# A nanobody against Cas2 from Megasphaera

The target is Cas2, a CRISPR-associated endoribonuclease from Megasphaera, and the chain shown may be just one domain of it. The binder is a nanobody of 123 residues. Everything said here about binding is inferred from predicted structures, with nothing measured.

Target sequence: MEVVLSMRYLICYDIADTKLRTKVAKYLEGFAFRIQYSVFMCENTEKGMAEVYKRLIVLTHDASKKAILIVPLCRSCESKMKTLGTAIESETYCIIA

Starting nanobody: QVQLQESGGGLVQPGGSLRLSCAASGDFDSSYLIGWYRQAPGHQRELVAVKYGSDNPQYTESVKGRFTISRDNARKMVYLQMNSLKPEDTAVYYCNAMNLSISGGGFRESEYWGQGTQVTVSS

The predicted pose of the binder on its target:
């Protein structure tokens, strides 16, 4: 029996072009929760994140200056995260507790 | 492992058309991100087109509207239809396939290249 493990992932990007940055955000909003302007979080498997990564390559192929960071977080590591300041709210959707 | 072999290059006059083919062998399937790149003498290899799954392909600006990337997964073929060719399209064209291998430690990128096919556009 194969056990497919899900993890939490942070997806962070620094993209200079405004139109492309908006396209990336709209793509991520389809399955991930925005926690900062250019930072999203989702739950996914390694295979699922490989799919996301390949789609991000296609979506951002024209970017001359881009940085995309995908960080896997175990749940215990996630529970130790600290934030300062005001979180970005997406119309009253849950913030990860 | 994947092996790629391009074909279909040649000499063509400006305004002409060519269709490049890339035959894949080995573990190639729909999970691969595919692309075409080109390299003119004295220049770095540049992206021409890239496609993954059923998503819309993406193209470098200079070829938009003239080139079309496609794939036939059943036949393990990748294509580049090149229309309205210009002298600046003269280059060696390379087929590219990329995937992520999943091993106990996470993702590793695997990338494969063909040997290239020459396209020459001149009167």
């Amino acid at each position: 029996m194969e056990v497919v493990l899900s993890m939490r992932y942070l997806i962070c990007y620094d993209i200079a072009d405004t139109k492309l940055r908006t396209k990336v955000a709209k793509y991520l909003e389809g399955f991930a929760f925005r926690i900062q302007y250019s930072v999203f979080m989702c739950e996914n498997t390694e295979k699922g994140m490989a799919e996301v990564y390949k789609r991000l390559i296609v979506l951002t192929h024209d970017a001359s200056k881009k940085a995309i960071l995908i960080v896997p977080l175990c749940r215990s590591c996630e529970s130790k995260m600290k934030t300062l300041g005001t979180a970005i709210e997406s119309e009253t959707y849950c913030i990860i507790a | 492992q994947v092996q790629l072999q391009e074909s279909g290059g040649g000499l063509v006059q400006p305004g002409g058309s060519l269709r490049l083919s890339c035959a894949a062998s080995g573990d190639f399937d729909s999970s691969y991100l595919i692309g075409w790149y080109r390299q003119a003498p004295g220049h770095q290899r540049e992206l021409v087109a890239v496609k993954y799954g059923s998503d819309n392909p993406q193209y470098t600006e200079s070829v938009k509207g003239r080139f079309t990337i496609s794939r036939d997964n059943a036949r393990k073929m990748v294509y580049l239809q090149m229309n309205s060719l210009k002298p600046e399209d003269t280059a060696v064209y390379y087929c590219n396939a990329m995937n992520l291998s999943i091993s106990g430690g996470g993702f590793r990128e695997s990338e494969y290249w063909g040997q290239g096919t020459q396209v020459t556009v001149s009167s």

The site is mainly a helical stretch of the target from Glu46 to Val58, followed by His61 in a loop, with strand residues such as Tyr9 and Ile70 nearby. The nanobody meets it chiefly through its three variable loops, CDR1, CDR2 and CDR3. Numbering is sequential along each chain and follows no antibody scheme.

Every swap is in the nanobody, and each mutant is built on and compared with the incumbent, the best design so far.

## CDR1 and CDR2 along the helix

The first mutant has tyrosine in place of Ser31, a CDR1 residue whose backbone hydrogen-bonds to the target's Lys54. No effect on affinity is expected, and the starting design stays. The backbone bond persists, the ring rests against the target's Lys47 and Glu51, and the binder's Gly105 gains a backbone bond to Glu46. Extra contact need not bring extra affinity.

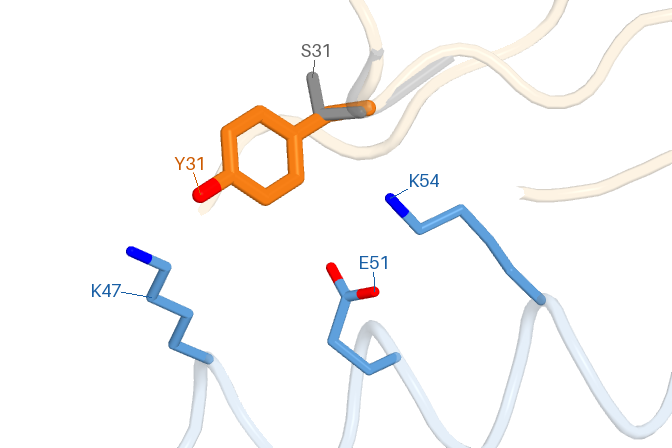
Tyrosine (orange) in place of Ser31 (gray), with the target's Lys47, Glu51 and Lys54 (blue). Dashes in these pictures mark polar contacts in a single prediction; the description keeps to bonds found in a majority of the models.

Next come aspartate in place of Tyr52 and glycine in place of Asn56, both in CDR2. Tyr52 hydrogen-bonds to the target's Glu51 and Lys54 and lies against both and Arg55, while Asn56 only grazes Val58. The mutant is predicted to be a looser binder than the incumbent. Asp52 forms a salt bridge with Arg55 and touches Val58, and Gly56 makes a backbone bond to Arg55. These gains probably cannot repay the loss of the ring, though either swap could contribute.

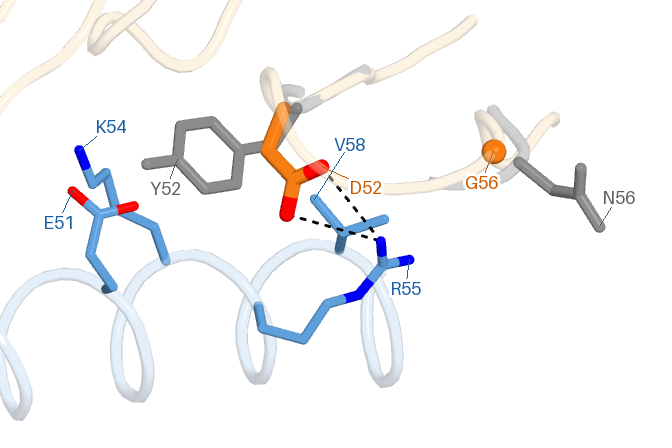
Aspartate in place of Tyr52 and glycine in place of Asn56, with the target's Glu51, Lys54, Arg55 and Val58.

## The two ends of the site

Lysine goes in place of Gln58, which lies against the target's Val58 and His61, and asparagine in place of Gly104, a CDR3 residue with no lasting contact. The pair makes for a better binder in the prediction and becomes the incumbent. Lys58 keeps the same neighbors, and Asn104 adds a backbone bond to the target's Glu46. The binder's Ile102 trades Lys47 for Met49 and Ala50, while its Phe107 reaches Ile70. A better seated CDR3 may be the reason, but neither swap can be credited alone.

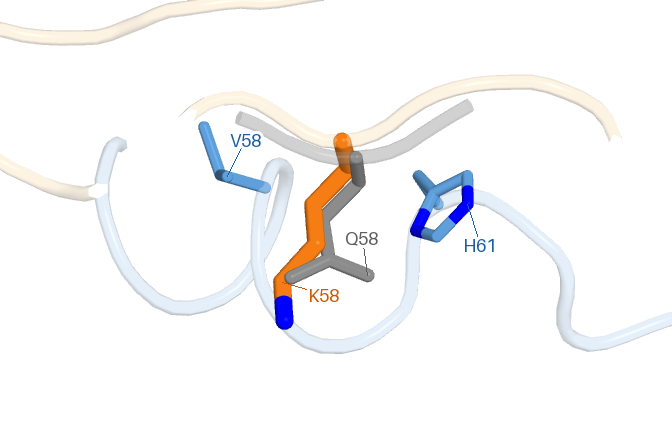
Lysine in place of Gln58, with the target's Val58 and His61.

## The middle of the helix and its flanks

Isoleucine in place of Leu33 alters a CDR1 side chain that nestles against the target's Lys54, Ile57 and Val58. It leaves predicted binding as it is and is not kept. Ile33 touches the same residues, as suits a hydrophobic side chain of equal size. CDR3 contacts shuffle, and the binder's Asn104 loses its bond to Glu46 at no apparent net cost.

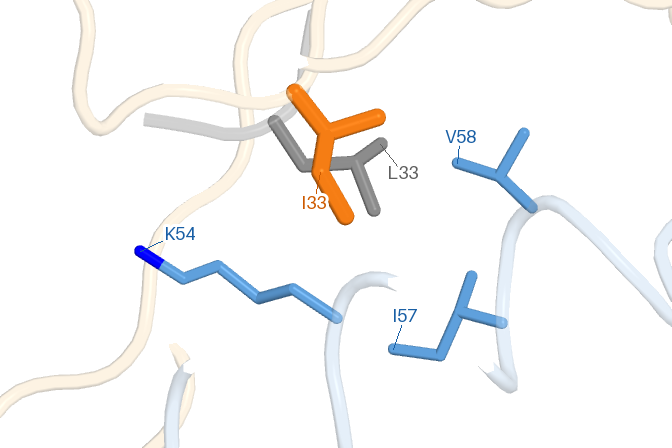
Isoleucine in place of Leu33, with the target's Lys54, Ile57 and Val58.

Proline in place of the same Leu33 comes with histidine in place of Lys51, a CDR2 residue that just brushes the target's Val58. The substitutions sharply reduce predicted affinity. The complex cannot be modelled with confidence, so there are no new contacts to read. Proline restricts the backbone and removes an amide hydrogen, which could distort CDR1, but the histidine may matter too.

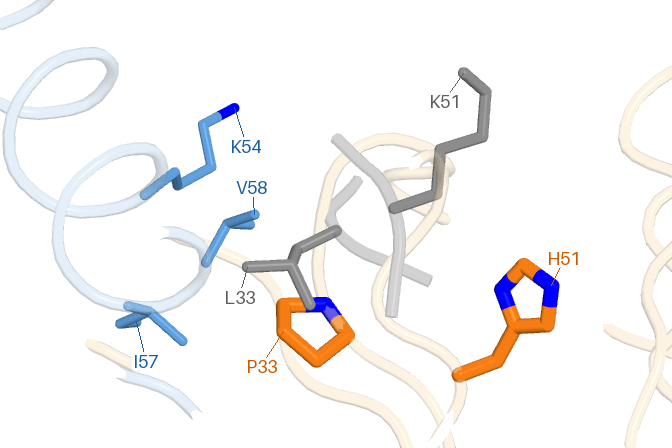
Proline in place of Leu33 and histidine in place of Lys51, with the target's Lys54, Ile57 and Val58.

Glutamine in place of Tyr52 is a lone swap, removing the ring that spans the target's Glu51, Lys54 and Arg55. The expected effect on affinity is strongly detrimental, and no reliable binding geometry emerges. Glutamine can form hydrogen bonds, so what it lacks is probably a broad nonpolar surface to cover the carbon stems of those charged side chains.

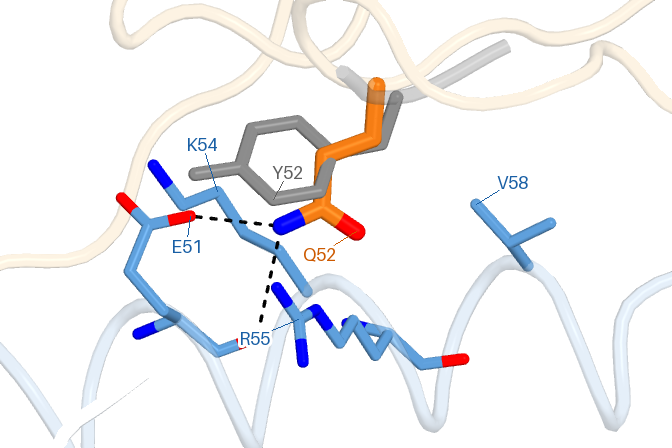
Glutamine in place of Tyr52, with the target's Glu51, Lys54, Arg55 and Val58.

Another mutant has tryptophan in place of Lys58, beside the target's Val58 and His61, and aspartate in place of Glu109, which hydrogen-bonds from CDR3 to the target's Tyr53. It is predicted to bind far more loosely than the incumbent. Its placement on the target is uncertain. The bulky indole may fit poorly near His61, though this pair alone cannot separate the swaps.

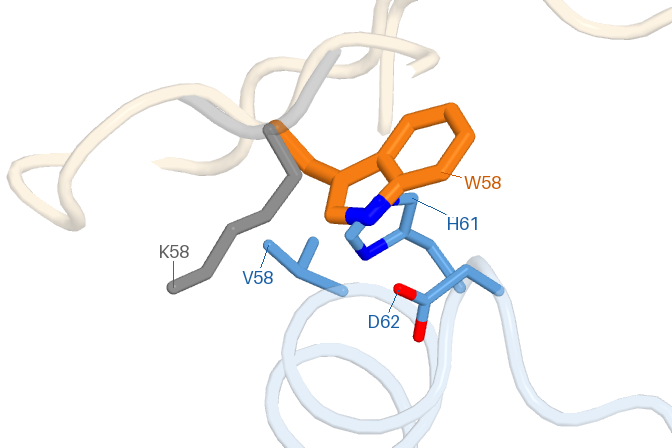
Tryptophan in place of Lys58, laid onto the earlier design's pose, with the target's Val58, His61 and Asp62.

Tyrosine in place of Lys51, which skims the target's Val58, is paired with glutamine in place of Asp55, which forms a salt bridge with the target's Arg55. Together they make for a worse binder in the model. Tyr51 remains peripheral, while Gln55 bonds to the backbone of Arg55 and leans on that residue and Val58. Losing the charge pair is the likeliest cost, although it is not tested alone.

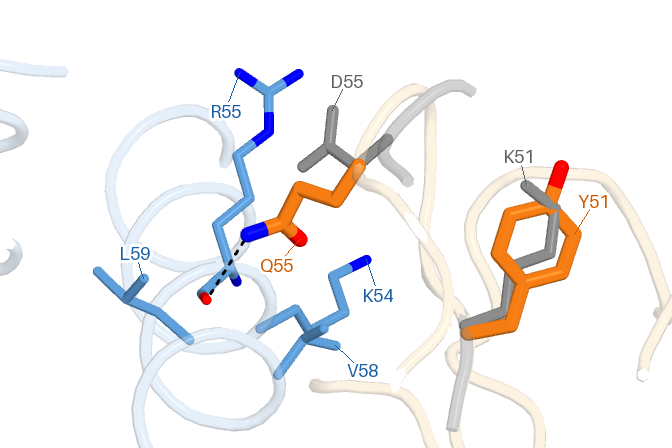
Glutamine in place of Asp55 and tyrosine in place of Lys51, with the target's Lys54, Arg55, Val58 and Leu59.

Leucine in place of Tyr52, the ring over the target's Glu51, Lys54 and Arg55, comes with arginine in place of Ser103, at the fringe of the target's Glu46. Predicted binding is about unchanged, and the incumbent stands. Leu52 makes no hydrogen bonds but still covers Lys54 and Arg55, and Arg103 hardly engages Glu46. The binder's Phe107 gains Tyr53 as its Leu33 loses Lys54. Nonpolar cover at position 52 may matter more than the hydroxyl.

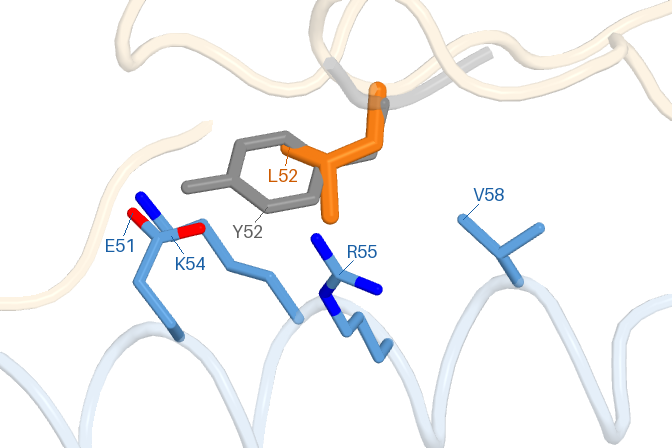
Leucine in place of Tyr52, with the target's Glu51, Lys54, Arg55 and Val58.

## The hydrophobic side chains of CDR3 and CDR1

Valine goes in place of both Leu100, which touches the target's Ala50 and Tyr53, and Ile102, which touches Glu46, Met49 and Ala50. The substitutions enhance predicted affinity, and this mutant becomes the incumbent. Both valines keep those contacts, Val100 adds Lys54, and the binder's Phe107 gains the target's Tyr9, Met49 and Tyr53. Smaller side chains plausibly let the loop settle closer and bring the phenylalanine in, though each valine's share is unknown.

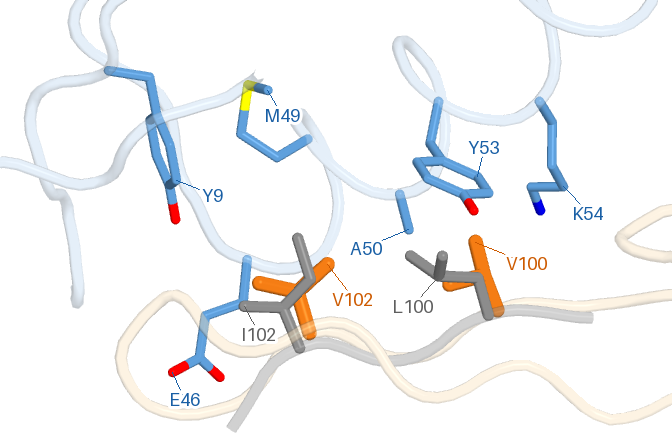
Valines in place of Leu100 and Ile102, with the target's Tyr9, Glu46, Met49, Ala50, Tyr53 and Lys54.

Isoleucine in place of Leu33 returns on this new background, where the leucine still meets the target's Lys54, Ile57 and Val58. No effect on affinity is expected, and leucine stays. Ile33 holds the same contacts, the binder's Met98 picks up Ile57, and CDR3 gains some contacts while shedding others. The patch seems to accept either isomer.

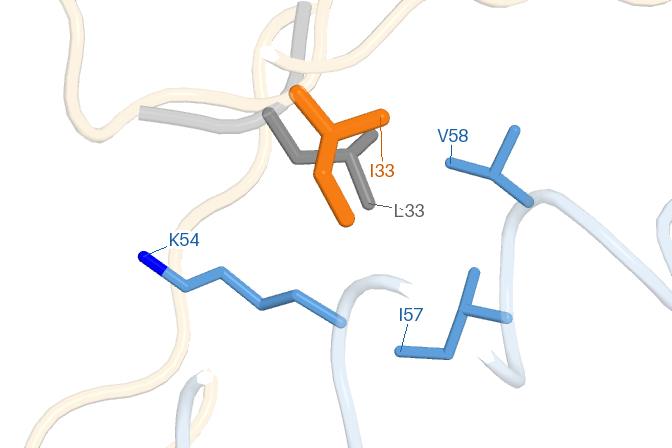
Isoleucine in place of Leu33 on the valine-bearing design, with the target's Lys54, Ile57 and Val58.

## Polar contacts and packing across the site

Phenylalanine in place of Tyr52 removes the hydroxyl that bonds to the target's Glu51 and Lys54, and aspartate in place of Glu109 shortens the partner of the target's Tyr53. The mutant is predicted to bind as tightly as the incumbent, which stays. Phe52 still covers Glu51, Lys54 and Arg55, and Asp109 keeps its bond to Tyr53. The hydroxyl looks dispensable, and tolerance of Asp109 here points to Trp58 as the likelier cause of the earlier loss.

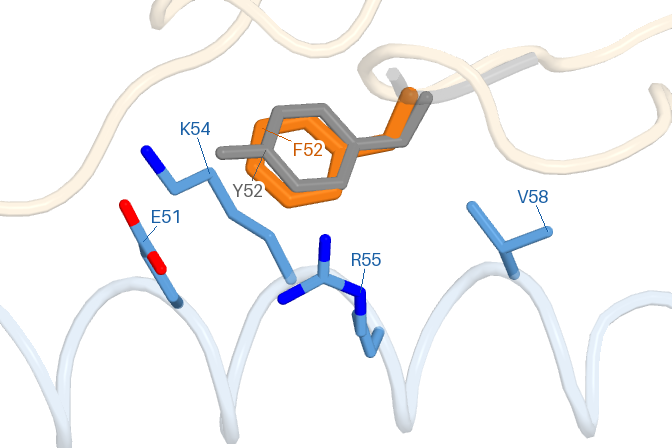
Phenylalanine in place of Tyr52, with the target's Glu51, Lys54, Arg55 and Val58.

Glutamate in place of Ser31, whose backbone bonds to the target's Lys54, joins asparagine in place of Val50, which sits against the target's Val58 and His61. They make for a much worse binder in the prediction. Glu31 keeps the backbone bond and forms a salt bridge with Lys54, but lies close to the like-charged Glu51. Asn50 loses His61, the binder's Leu33 loses Lys54, and its Phe107 loses Tyr9. Repulsion and a polar group on a nonpolar patch may both contribute.

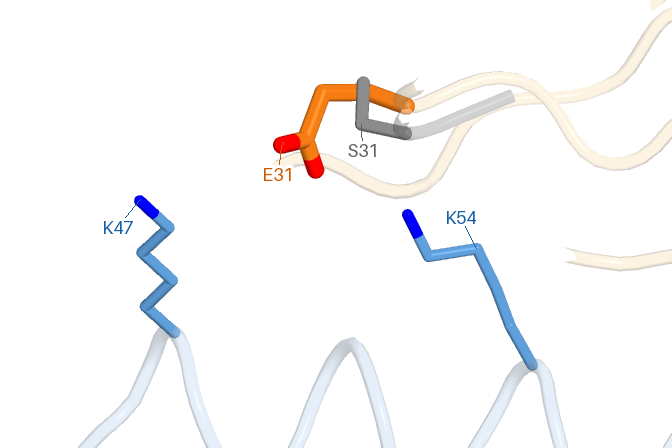
Glutamate in place of Ser31, with the target's Lys47 and Lys54.

Glycine in place of Ser31, again the backbone partner of the target's Lys54, is combined with aspartate in place of Ser103, on the edge of the target's Glu46. The pair weakens predicted binding. Gly31 retains the bond and Asp103 stays marginal, but the binder's Val102 slips off Met49 and Ala50 and its Asn104 releases Glu46. Added flexibility or an acid near Glu46 could be responsible. The neutral Ile33 mutant loses the same contacts, so they do not explain the drop.

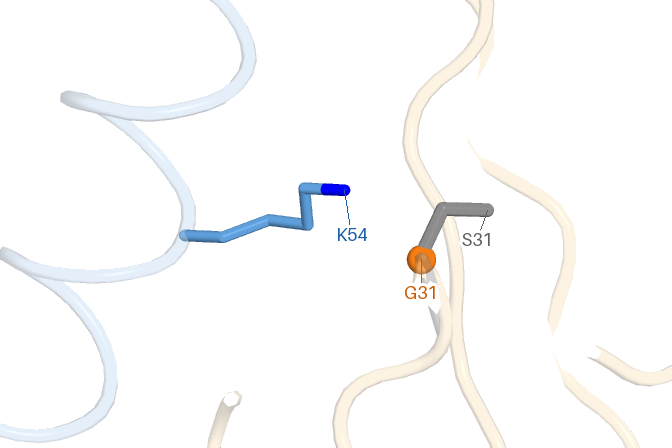
Glycine in place of Ser31, with the target's Lys54.

Methionine in place of Tyr52 is another lone swap of the ring over the target's Glu51, Lys54 and Arg55. It reduces predicted affinity. Met52 touches the same residues without hydrogen bonds, and the binder's Leu33 loses Lys54. Since the phenylalanine and leucine mutants hold up without those bonds, methionine's slender, flexible chain may simply give poorer cover.

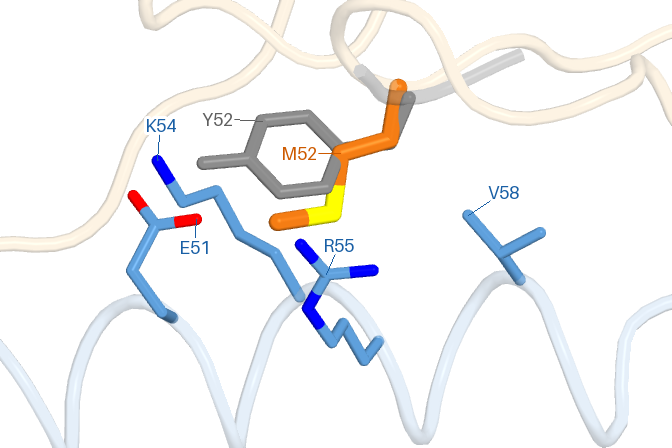
Methionine in place of Tyr52, with the target's Glu51, Lys54, Arg55 and Val58.

## CDR3 and CDR2 on the helix

Aspartate in place of Tyr52, over the target's Glu51, Lys54 and Arg55, now accompanies leucine in place of Val102, against Glu46, Met49 and Ala50. The expected effect on affinity is strongly detrimental. Asp52 scarcely reaches Arg55 and Val58, and Leu102 keeps only Glu46. The binder also loses the salt bridge from Asp55, the bond from Asn104 and the contact of Phe107 with the target's Tyr9. Both loops appear to be unseated.

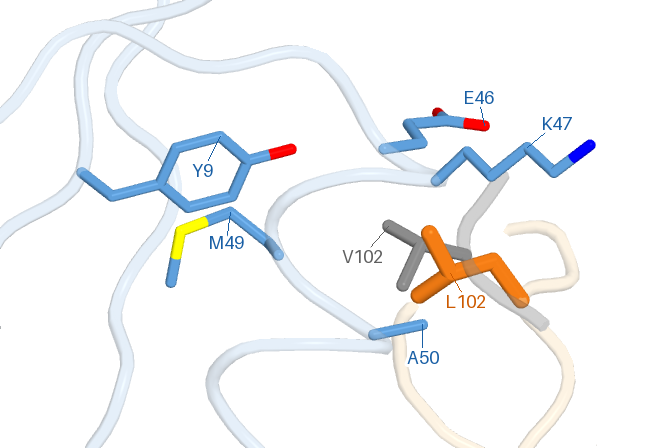
Leucine in place of Val102, with the target's Tyr9, Glu46, Lys47, Met49 and Ala50.

Phenylalanine goes in place of Lys58, beside the target's Val58 and His61, and leucine in place of Val100, against Ala50, Tyr53 and Lys54. The result is predicted to be a far looser binder than the incumbent. Phe58 shifts from Val58 toward Asp62 while keeping His61, and Leu100 gives up Lys54. The binder's Tyr59 loses its backbone bond to His61, and CDR3 loosens around Glu46 and Met49. As with tryptophan, a ring at position 58 is suspect but never isolated.

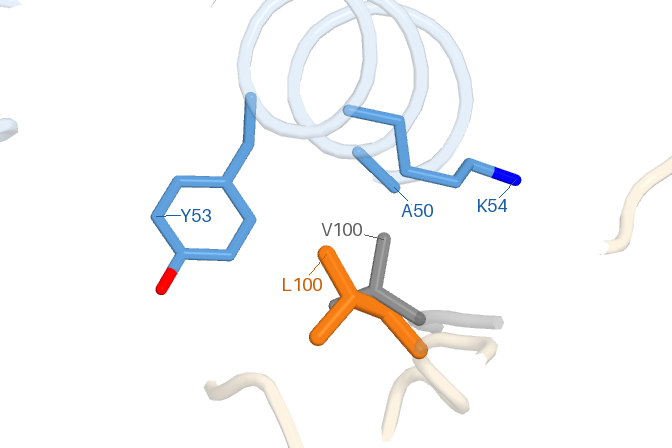
Leucine in place of Val100, with the target's Ala50, Tyr53 and Lys54.

Glutamate in place of Gly106 changes a CDR3 residue that makes no sustained contact with the target. The swap makes for a better binder in the prediction and is carried forward. Glu106 makes no sustained contact either, so contacts do not explain the gain. Replacing a glycine might steady the loop next to the binder's Phe107.

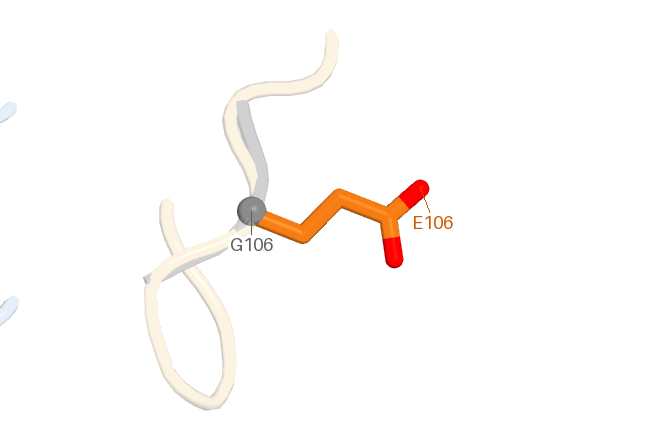
Glutamate in place of Gly106, with no target residue close enough to be drawn.

## The whole interface

That last mutant is the best design overall, carrying Lys58, Val100, Val102, Asn104 and Glu106. It is predicted to bind far better than the starting nanobody, with a confidently modelled interface.

Final nanobody: QVQLQESGGGLVQPGGSLRLSCAASGDFDSSYLIGWYRQAPGHQRELVAVKYGSDNPKYTESVKGRFTISRDNARKMVYLQMNSLKPEDTAVYYCNAMNVSVSNGEFRESEYWGQGTQVTVSS

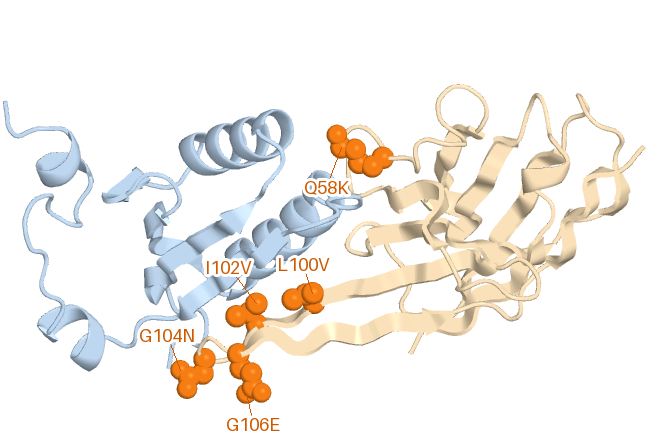
The final complex, with the target in pale blue, the binder in pale orange and the side chains that differ from the start as orange spheres.

## What the target wants from a binder

The predictions favor nonpolar cover along the helix. Binder position 52 does best with tyrosine or phenylalanine over the target's Glu51, Lys54 and Arg55, and leucine appears tolerable. Position 33 takes leucine or isoleucine against Ile57 and Val58, with the binder's Val50 and Lys58 beside the target's Val58 and His61. In CDR3, the favored arrangement has small valines at 100 and 102, with Phe107 against the target's Tyr9, Met49, Tyr53 and Ile70.

Polar contacts frame this core. The favored design pairs binder Asp55 with target Arg55, an acid at 109 with Tyr53, and Asn99 with Lys54. The backbones of binder residues 31, 59 and 104 bond to the target's Lys54, His61 and Glu46, respectively, and glutamate is preferred to glycine at 106 despite lying off the target.

The clearest predicted penalties come from glutamine or methionine at binder position 52, and both mutants with aspartate there also fare badly. On the weaker evidence of paired swaps, the predictions also argue against proline at 33, an aromatic ring at 58, glutamate at 31, asparagine at 50, loss of the charge at 55, and leucine at 100 or 102.